Substitutions in an antibody Fv modelled against a Mobiluncus mulieris toxin

Target, the toxin component of a Mobiluncus mulieris toxin-antitoxin system, or possibly one domain of it (residues unprefixed): MSKIIPSAYKHGFTDADILCAWDNYVWQIVEVQEPPKVIRLGYDSKARALEVGGVFDSEDWLIIHAMKARKKYLQQVPMPVRGYLL

Starting Fv (heavy chain H: and light chain L:, each numbered sequentially): VH: EVQLVESGGGLVQPGGSLRLSCAASGFSISLDAMSWVRQAPGKGLEWVSVIEIPGSTNYADSVKGRFTISRHNSKNTLYLQMNSLRAEDTAVYYCARKKNFISVWGQGTTVTVSS VL: DIVMTQSPSFLSASVGDRVTITCRASQGVYSYRLAWYQQKPGKAPKLLIYAANALESGVPSRFSGSGSGTEFTLTISSLQPEDFATYYCQQNGKNNILTFGQGTKLEIK

Here is the predicted structure of the unmutated complex.
Amino acid sequence: MSKIIPSAYKHGFTDADILCAWDNYVWQIVEVQEPPKVIRLGYDSKARALEVGGVFDSEDWLIIHAMKARKKYLQQVPMPVRGYLL
Amino acid sequence: EVQLVESGGGLVQPGGSLRLSCAASGFSISLDAMSWVRQAPGKGLEWVSVIEIPGSTNYADSVKGRFTISRHNSKNTLYLQMNSLRAEDTAVYYCARKKNFISVWGQGTTVTVSS
Amino acid sequence: DIVMTQSPSFLSASVGDRVTITCRASQGVYSYRLAWYQQKPGKAPKLLIYAANALESGVPSRFSGSGSGTEFTLTISSLQPEDFATYYCQQNGKNNILTFGQGTKLEIK
Repeated sequence: MSKIIPSAYKHGFTDADILCAWDNYVWQIVEVQEPPKVIRLGYDSKARALEVGGVFDSEDWLIIHAMKARKKYLQQVPMPVRGYLL
Repeated sequence: EVQLVESGGGLVQPGGSLRLSCAASGFSISLDAMSWVRQAPGKGLEWVSVIEIPGSTNYADSVKGRFTISRHNSKNTLYLQMNSLRAEDTAVYYCARKKNFISVWGQGTTVTVSS
Repeated sequence: DIVMTQSPSFLSASVGDRVTITCRASQGVYSYRLAWYQQKPGKAPKLLIYAANALESGVPSRFSGSGSGTEFTLTISSLQPEDFATYYCQQNGKNNILTFGQGTKLEIK
């Protein structure tokens, strides 16, 4: 299961937008191994490229962050794949 | 260097059970999706099962209810418990790391289900 | 469920030939979820192409991938002796179900 916490709404994306990008991600970046923390780069329901951050809390992913995908994460995607997110 | 080493294959009678193991090194299996893929003699690749972060699982219809994928994070080991084995389960079983794609495969372990 | 169908299932070709293998999906698939694998006899498969057109590290530039929607292709521009193998397309579905094509066996003429 994934749960969206208040910090994820900071940049004005809806539940549907956030979950669309989270579930259908193009590329996942692991930031922390323990507890697991990832950034997923995907499209929301309106075809916007988002970065969505999640932390695993023993039973659930907690989605803590969602905004328009930033260069610092796009740079970590292999060049050929990066085109899908531009 | 990332490696996956499968073990536990062997000869078993129909209706029997086996437990396959896959020892991982060079990464933590808790952070990636892990998969089993099998290949019957002379046939193509067939996906068997996946375990995702945080541990949700999915199975091919042909094995659902008979096979169970699991992992032991502190041992960095993936398992496939195979019950009620049938002749059509005879195959080489590969362990696979799926980050965004299957980038690492083990060498496989052979399961033969025969009277 | 999505069915991936490769054509041809078997191909005989000579060193130096240009070879094209096609993978057709029964429904549209995201290009960024489409991969190609090479498998030599007695060996595990090896990733060649990911995200439909991206070469995996260490894969020779004679391999290329293209396509979108329901049709994808793998091309080998000038066949080498080490390229005789079986090739599989694969997609990763929305519910994390992986689907492989039936394979294309490429043999030396």

All structures and effects on binding described here were predicted by computation, and none was measured.

(1) H:p.Pro54Met/L:p.Tyr32Phe/L:p.Ala52Trp was far inferior to the starting design by the score and was discarded. H:Pro54 had rested against Phe56 and Trp61, and L:Ala52 had grazed Tyr84. L:Tyr32, in CDR-L1, had hydrogen-bonded to the Asn24 backbone while lying against Val26 and Tyr84. The variant could not be placed reliably on the target. Loss of the tyrosine hydroxyl or crowding by either larger side chain could have been responsible.

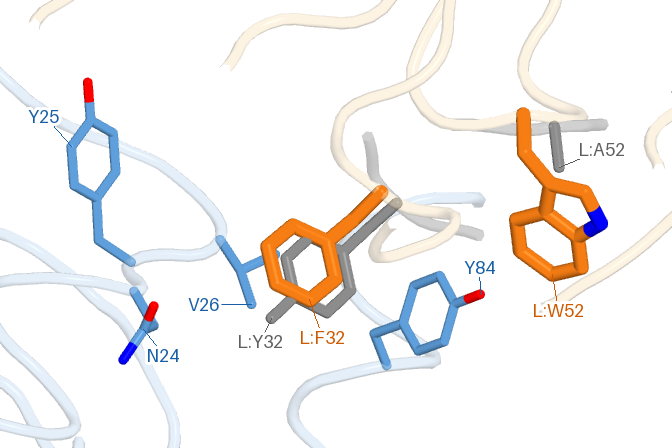
L:p.Tyr32Phe/L:p.Ala52Trp near Asn24, Val26 and Tyr84, with old side chains in gray, new ones in orange and target residues in blue. Each close-up shows one of several predicted models, with close polar atoms joined by dashes; the text goes by what most predictions agree on, which may be fewer bonds.

(2) H:p.Pro54Ala/L:p.Tyr30Asn was superior by the score and became the working design. In CDR-H2, alanine kept proline's contacts with Phe56 and Trp61, while L:Asn30 brushed Asn24 from a previously unengaged position. H:Ser30 gained a hydrogen bond to Gln33, and H:Leu31 reached Val30. H:Asn100 moved its hydrogen bond from the backbone of Gln28 to that of Val26, and both it and L:Tyr50 left Trp27. The benefit may have come from this resettling, but could not be assigned to either substitution.

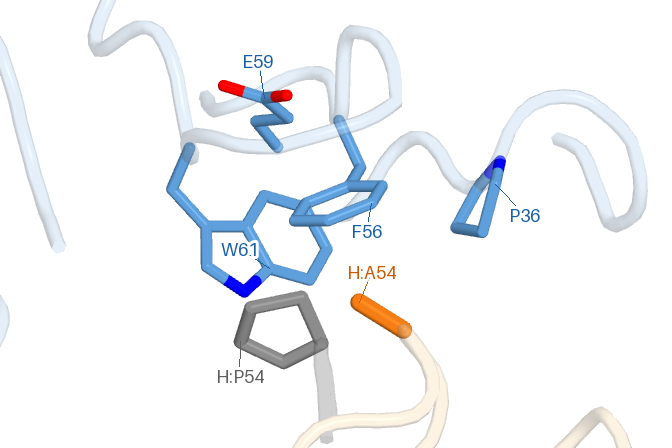
H:p.Pro54Ala with Pro36, Phe56 and Trp61.

(3) L:p.Arg33Gly made binding more likely, by the model, and was carried forward. The CDR-L1 arginine had hydrogen-bonded to the Tyr25 backbone, whereas glycine made no lasting contact. The contacts did not explain the improvement.

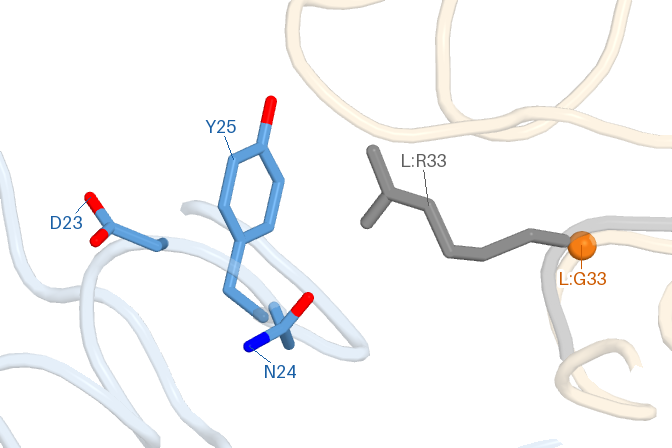
L:p.Arg33Gly beside Asp23, Asn24 and Tyr25.

(4) H:p.Ile53Leu left the Fv much less likely to bind, by the model, and was rejected. Both side chains lay against Trp61, but the H:Ser30 hydrogen bond to Gln33 and a contact of H:Lys99 with Trp27 disappeared. Leucine has the same size as isoleucine but branches farther from the backbone, so shape probably mattered at this CDR-H2 position.

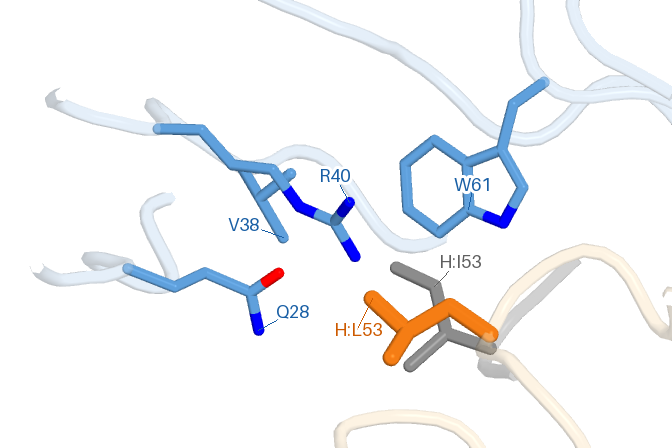
H:p.Ile53Leu near Gln28, Val38, Arg40 and Trp61, with the old binder overlaid on the new pose.

(5) L:p.Asn53Ser proved inferior to the working design by the score and was dropped. The CDR-L2 asparagine had made glancing contact with Tyr84, which the shorter serine did not maintain. So small a loss offered only a partial explanation.

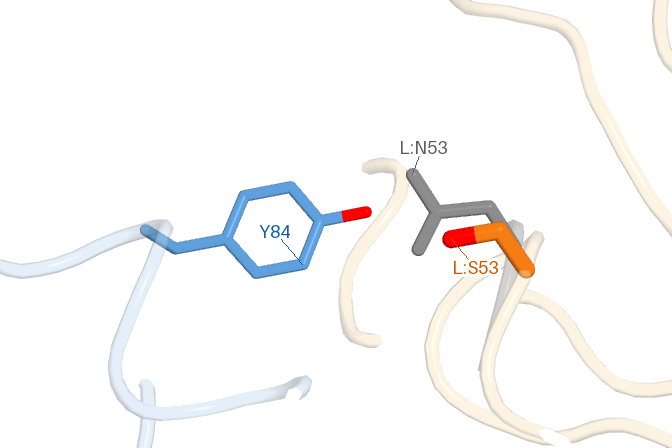
L:p.Asn53Ser beside Tyr84.

(6) With H:p.Ser30Leu/H:p.Ser56Pro, the model judged binding less likely, and neither substitution was kept. In CDR-H1, leucine still met Gln33 but could not reproduce serine's hydrogen bond. H:Pro56 added a contact with Phe56 and H:Ala54 reached Pro36, while H:Ile53 left Trp61. The lost interactions may have outweighed the new nonpolar ones.

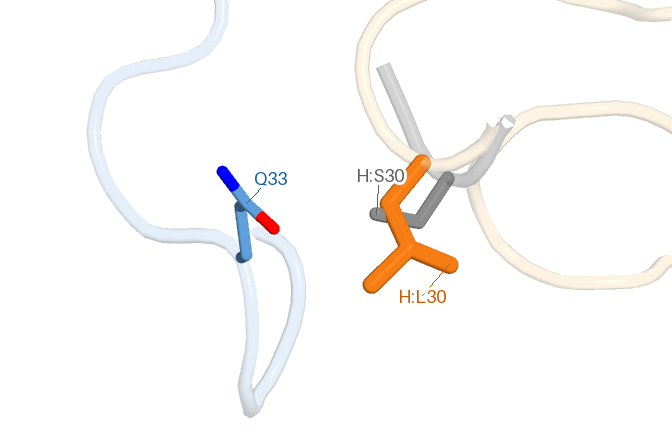
H:p.Ser30Leu beside Gln33.

(7) H:p.Phe101Ile/L:p.Tyr32Phe was far inferior by the score and was set aside. H:Phe101, in CDR-H3, had only skimmed Trp27, while L:Tyr32 had supplied the hydrogen bond to the Asn24 backbone. No dependable complex emerged. Sharing this result with variant 1 cast suspicion on removal of the L:Tyr32 hydroxyl, although loss of the CDR-H3 ring could also have contributed.

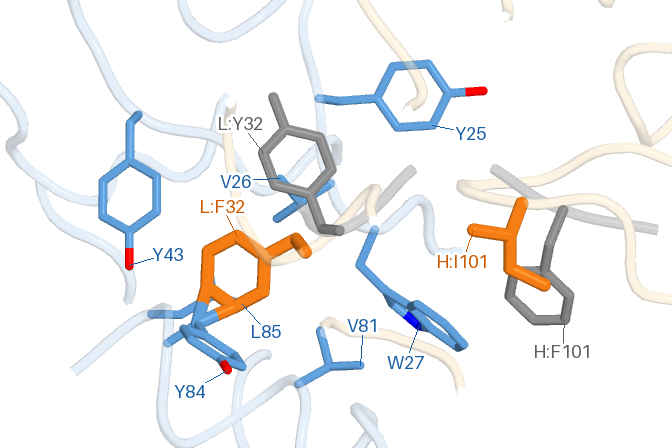
H:p.Phe101Ile/L:p.Tyr32Phe with Val26, Trp27, Val81 and Tyr84.

(8) H:p.Ser56Pro/H:p.Phe101Trp/L:p.Gly33Arg was more likely to bind, by the model, and replaced the working design. H:Pro56 lay against both Phe56 and Trp61, a suitable setting for its nonpolar ring. The larger indole of H:Trp101 engaged Trp27 and Val81, where phenylalanine had only skimmed the former. The restored L:Arg33 hydrogen-bonded to the backbones of Asp23 and Tyr25 and contacted Asn24. In addition, H:Glu52 formed a salt bridge with Arg40, and H:Ile53 moved from Trp61 to Gln28 and Val30.

No single substitution could be credited. Proline had been part of an inferior pair in variant 6, and removing the arginine had helped in variant 3, so their value may have depended on the surrounding residues.

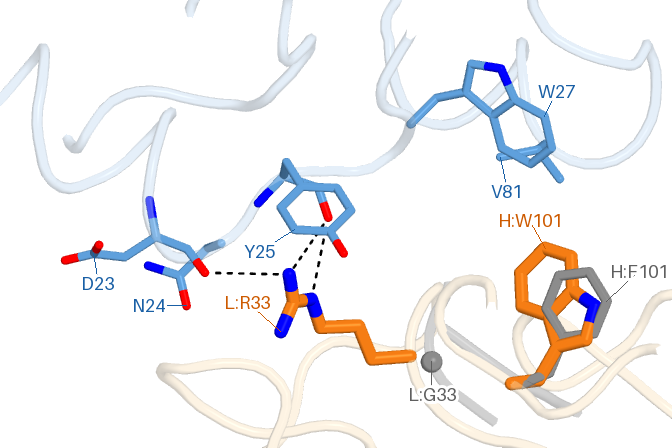
H:p.Phe101Trp/L:p.Gly33Arg with Asp23, Asn24, Tyr25, Trp27 and Val81.

(9) By the score, H:p.Trp101Leu/L:p.Asn96Met fell far below the working design, which was retained. Leucine lost Val81 and kept only a marginal contact with Trp27. In CDR-L3, methionine gave up both the hydrogen bond and the close contact that asparagine had made with Tyr25. H:Asn100 returned to Trp27 and the Gln28 backbone, but the Arg40 salt bridge was lost, as were the contacts of H:Leu31 with Val30 and H:Ile53 with Gln28. Removing a broad ring and a polar partner together seemed to unsettle the wider interface.

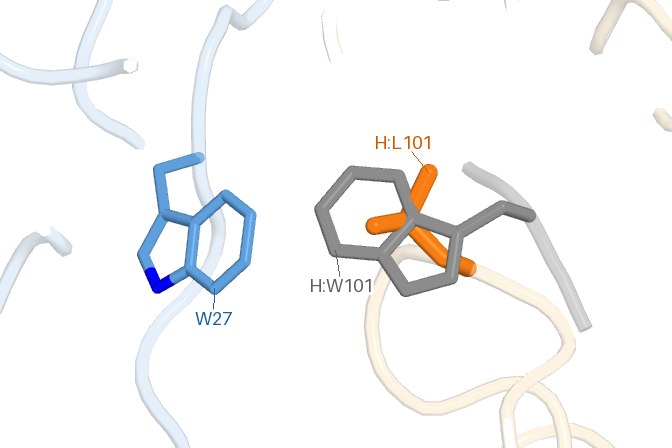
H:p.Trp101Leu beside Trp27, with the old binder overlaid on the new pose.

(10) H:p.Ser30Pro/H:p.Ala54Tyr/L:p.Arg33Gly was inferior by the score and was not adopted. H:Pro30 lost serine's faint contacts with Val30 and Gln33. H:Tyr54 kept Pro36 and Phe56 but exchanged Trp61 for Gln33, perhaps being too large to sit as alanine had. Glycine removed both backbone hydrogen bonds of L:Arg33, although L:Lys94 now reached Asp23. The substitution that had helped alone in variant 3 thus removed more interactions here, but its share of the decline was unknown.

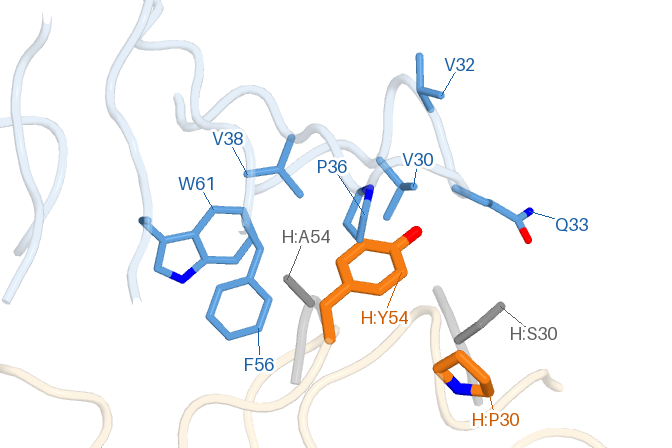
H:p.Ser30Pro/H:p.Ala54Tyr with Val30, Gln33, Pro36, Phe56 and Trp61.

(11) The model rated H:p.Ile53Leu/L:p.Ser31Pro less likely to bind, and the pair was discarded. H:Ile53 had fitted against the strand residues Gln28, Val30 and Val38. Leucine kept only Val30 and added Pro36, and neighbouring H:Ala54 lost Phe56 and Trp61. L:Pro31 preserved serine's contact with Tyr84. Together with variant 4, this pointed to leucine as the likelier cause.

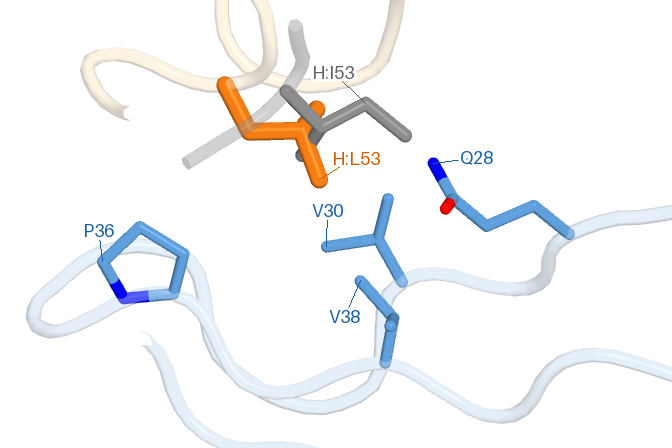
H:p.Ile53Leu with Gln28, Val30, Pro36 and Val38.

(12) H:p.Asn100Ile made binding far less likely, by the model, and was rejected. The CDR-H3 asparagine had hydrogen-bonded to the backbones of Tyr25 and Val26. Isoleucine touched the same residues, but its hydrocarbon side chain could not satisfy their polar groups. The Arg40 salt bridge and the L:Arg33 bond to Asp23 also vanished, suggesting that the asparagine helped hold both chains in position.

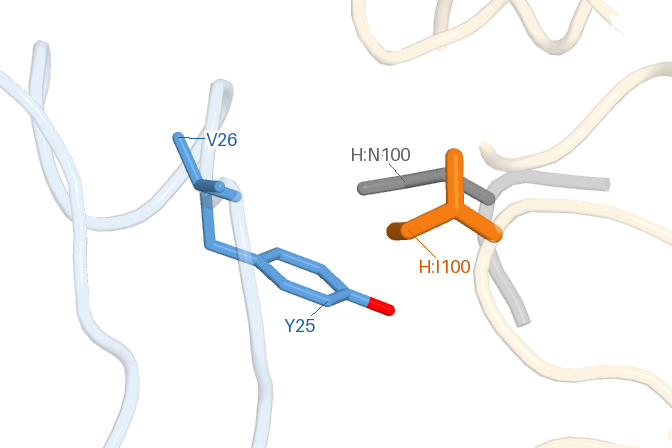
H:p.Asn100Ile beside Tyr25 and Val26.

(13) L:p.Asn30Tyr/L:p.Ala51Ser/L:p.Asn53Thr was about level with the working design by the score and did not replace it. L:Tyr30 made fuller contact with Asn24, while L:Arg33 lost its bond to Asp23. L:Ser51 still lay against Tyr84 and kept the hydrogen bond to it, which came from the binder's backbone and so did not require alanine. L:Thr53 grazed Tyr84 as asparagine had. Small gains and losses may have cancelled.

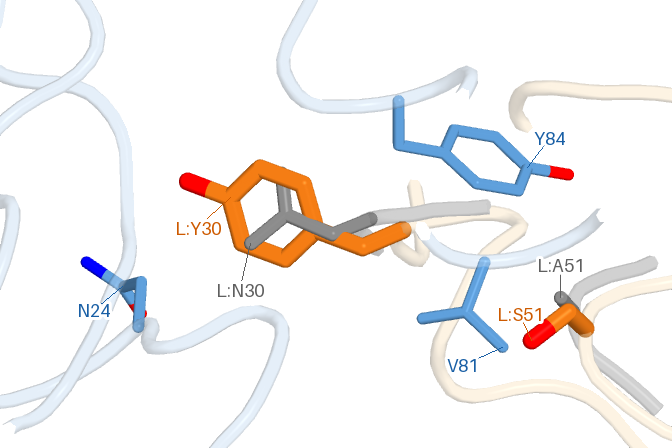
L:p.Asn30Tyr/L:p.Ala51Ser with Asn24, Val81 and Tyr84.

(14) H:p.Leu31Ser left the modelled likelihood of binding essentially unchanged and was not carried forward. Leucine had rested on Val30 and Gln33, whereas serine merely brushed Val30. These CDR-H1 contacts apparently contributed little.

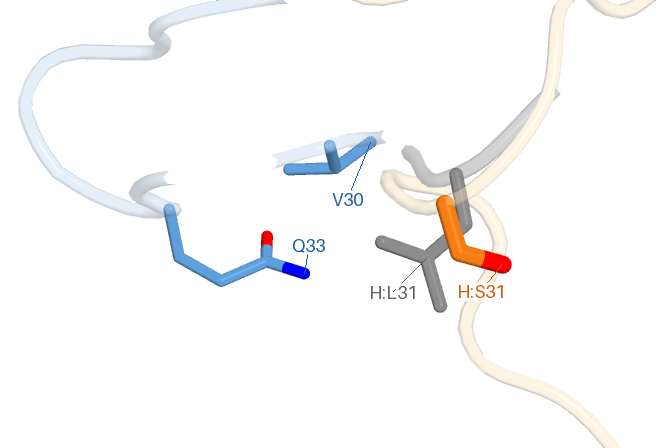
H:p.Leu31Ser beside Val30 and Gln33.

(15) H:p.Lys98Asp/L:p.Ser31Ala/L:p.Asn53Ser was markedly inferior by the score and was dropped. Neither residue at H:98 contacted the target consistently, L:Ala31 kept Tyr84, and L:Ser53 again lost it. Elsewhere, H:Pro56 left Trp61, and L:Arg33 lost Asn24 and its bond to Asp23. The L:53 substitution had already been unfavorable alone, and reversing a charge in CDR-H3 may have added an indirect disturbance.

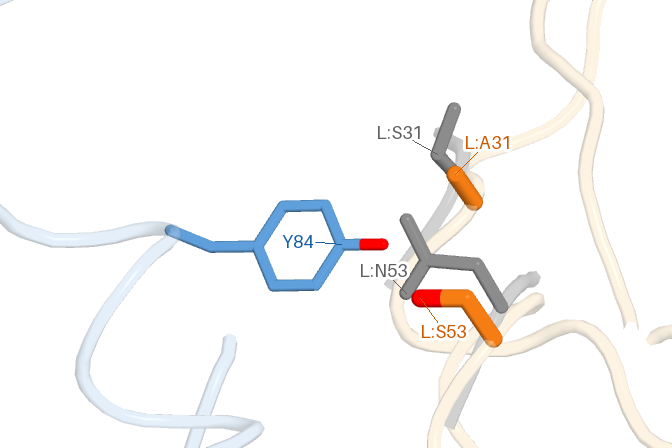
L:p.Ser31Ala/L:p.Asn53Ser beside Tyr84.

(16) For L:p.Tyr32Phe/L:p.Arg33Tyr/L:p.Asn53Val, binding was far less likely by the model, and the working design stood. L:Tyr32 and L:Arg33 had together hydrogen-bonded to the backbones of Asp23, Asn24 and Tyr25, with the tyrosine also contacting Val26 and Tyr84. L:Asn53 had only grazed Tyr84. As in variants 1 and 7, which shared L:p.Tyr32Phe, the position of the Fv became uncertain. The hydroxyl therefore looked important, although its removal was never tested alone.

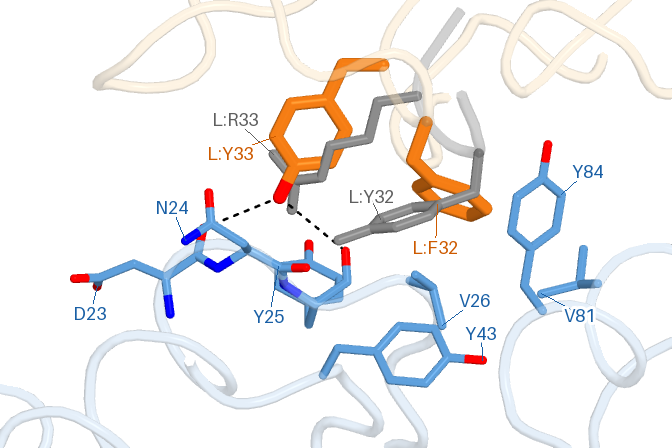
L:p.Tyr32Phe/L:p.Arg33Tyr with Asp23, Asn24, Tyr25, Val26 and Tyr84.

(17) H:p.Leu31Ser/L:p.Ser31Pro was comparable to the working design by the score and was not retained. H:Ser31 reduced the contacts with Val30 and Gln33 to light ones, and L:Pro31 stayed against Tyr84. Given variant 14, the proline appeared to be tolerated, which strengthened the case against H:Leu53 in variant 11.

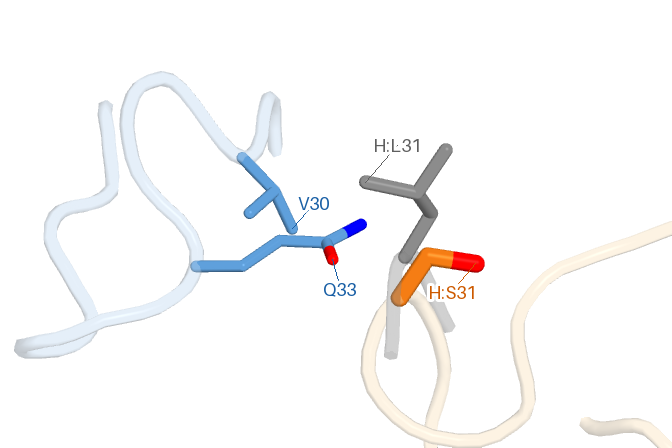
H:p.Leu31Ser with Val30 and Gln33.

(18) L:p.Tyr50Trp was less likely to bind, by the model, and was rejected. At this framework position, both rings lay against the helical residues Pro80 and Val81. With tryptophan, however, the adjacent L:Ala51 lost its backbone hydrogen bond to Tyr84. The bulkier ring may have displaced its neighbour without gaining a new partner.

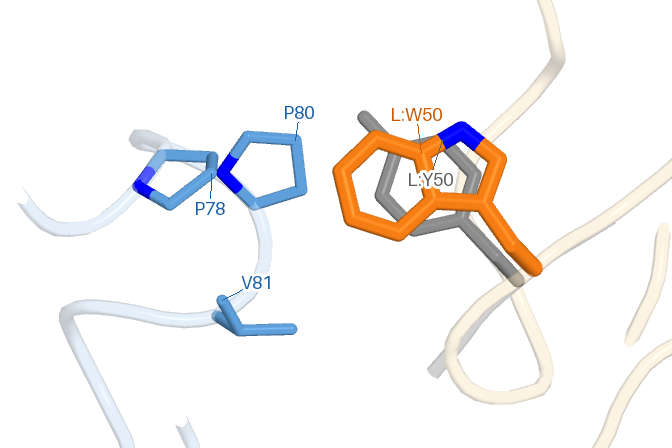
L:p.Tyr50Trp with Pro78, Pro80 and Val81.

The best design overall was variant 8, which carried H:p.Pro54Ala/H:p.Ser56Pro/H:p.Phe101Trp/L:p.Tyr30Asn relative to the start. It was far superior to the starting design by the score, and its interface was predicted with confidence.

Final sequence: VH: EVQLVESGGGLVQPGGSLRLSCAASGFSISLDAMSWVRQAPGKGLEWVSVIEIAGPTNYADSVKGRFTISRHNSKNTLYLQMNSLRAEDTAVYYCARKKNWISVWGQGTTVTVSS VL: DIVMTQSPSFLSASVGDRVTITCRASQGVNSYRLAWYQQKPGKAPKLLIYAANALESGVPSRFSGSGSGTEFTLTISSLQPEDFATYYCQQNGKNNILTFGQGTKLEIK

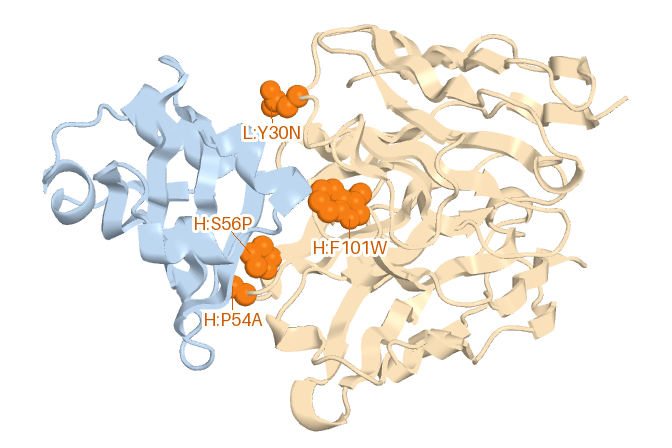
The final complex, with the target in pale blue, the binder in pale orange and the side chains that differ from the start as orange spheres.

Overall, the predictions favored hydrogen-bonding side chains along the target backbone from Asp23 to Val26. The clearest case was asparagine at H:100, followed by tyrosine at L:32. Arginine at L:33 also bonded to this stretch, though its value seemed to depend on context, and asparagine at L:96 bonded to Tyr25. Around this polar site, the preferred design placed a broad aromatic ring at H:101 against Trp27 and Val81, beta-branched isoleucine at H:53 against Gln28, Val30 and Val38, and acidic H:Glu52 opposite Arg40. Compact nonpolar residues at H:54 and H:56 covered Phe56 and Trp61. Tyrosine at L:50 met Pro80 and Val81, beside a small L:51 residue whose backbone bonded to Tyr84.

The predictions argued against isoleucine at H:100, leucine at H:53, tryptophan at L:50 and serine at L:53, each of which was unfavorable alone. On evidence from combined substitutions only, they also discouraged phenylalanine at L:32, aliphatic residues at H:101, bulky residues at H:54 and charge reversal at H:98. Serine at H:31 and proline at L:31 appeared acceptable but brought no predicted gain.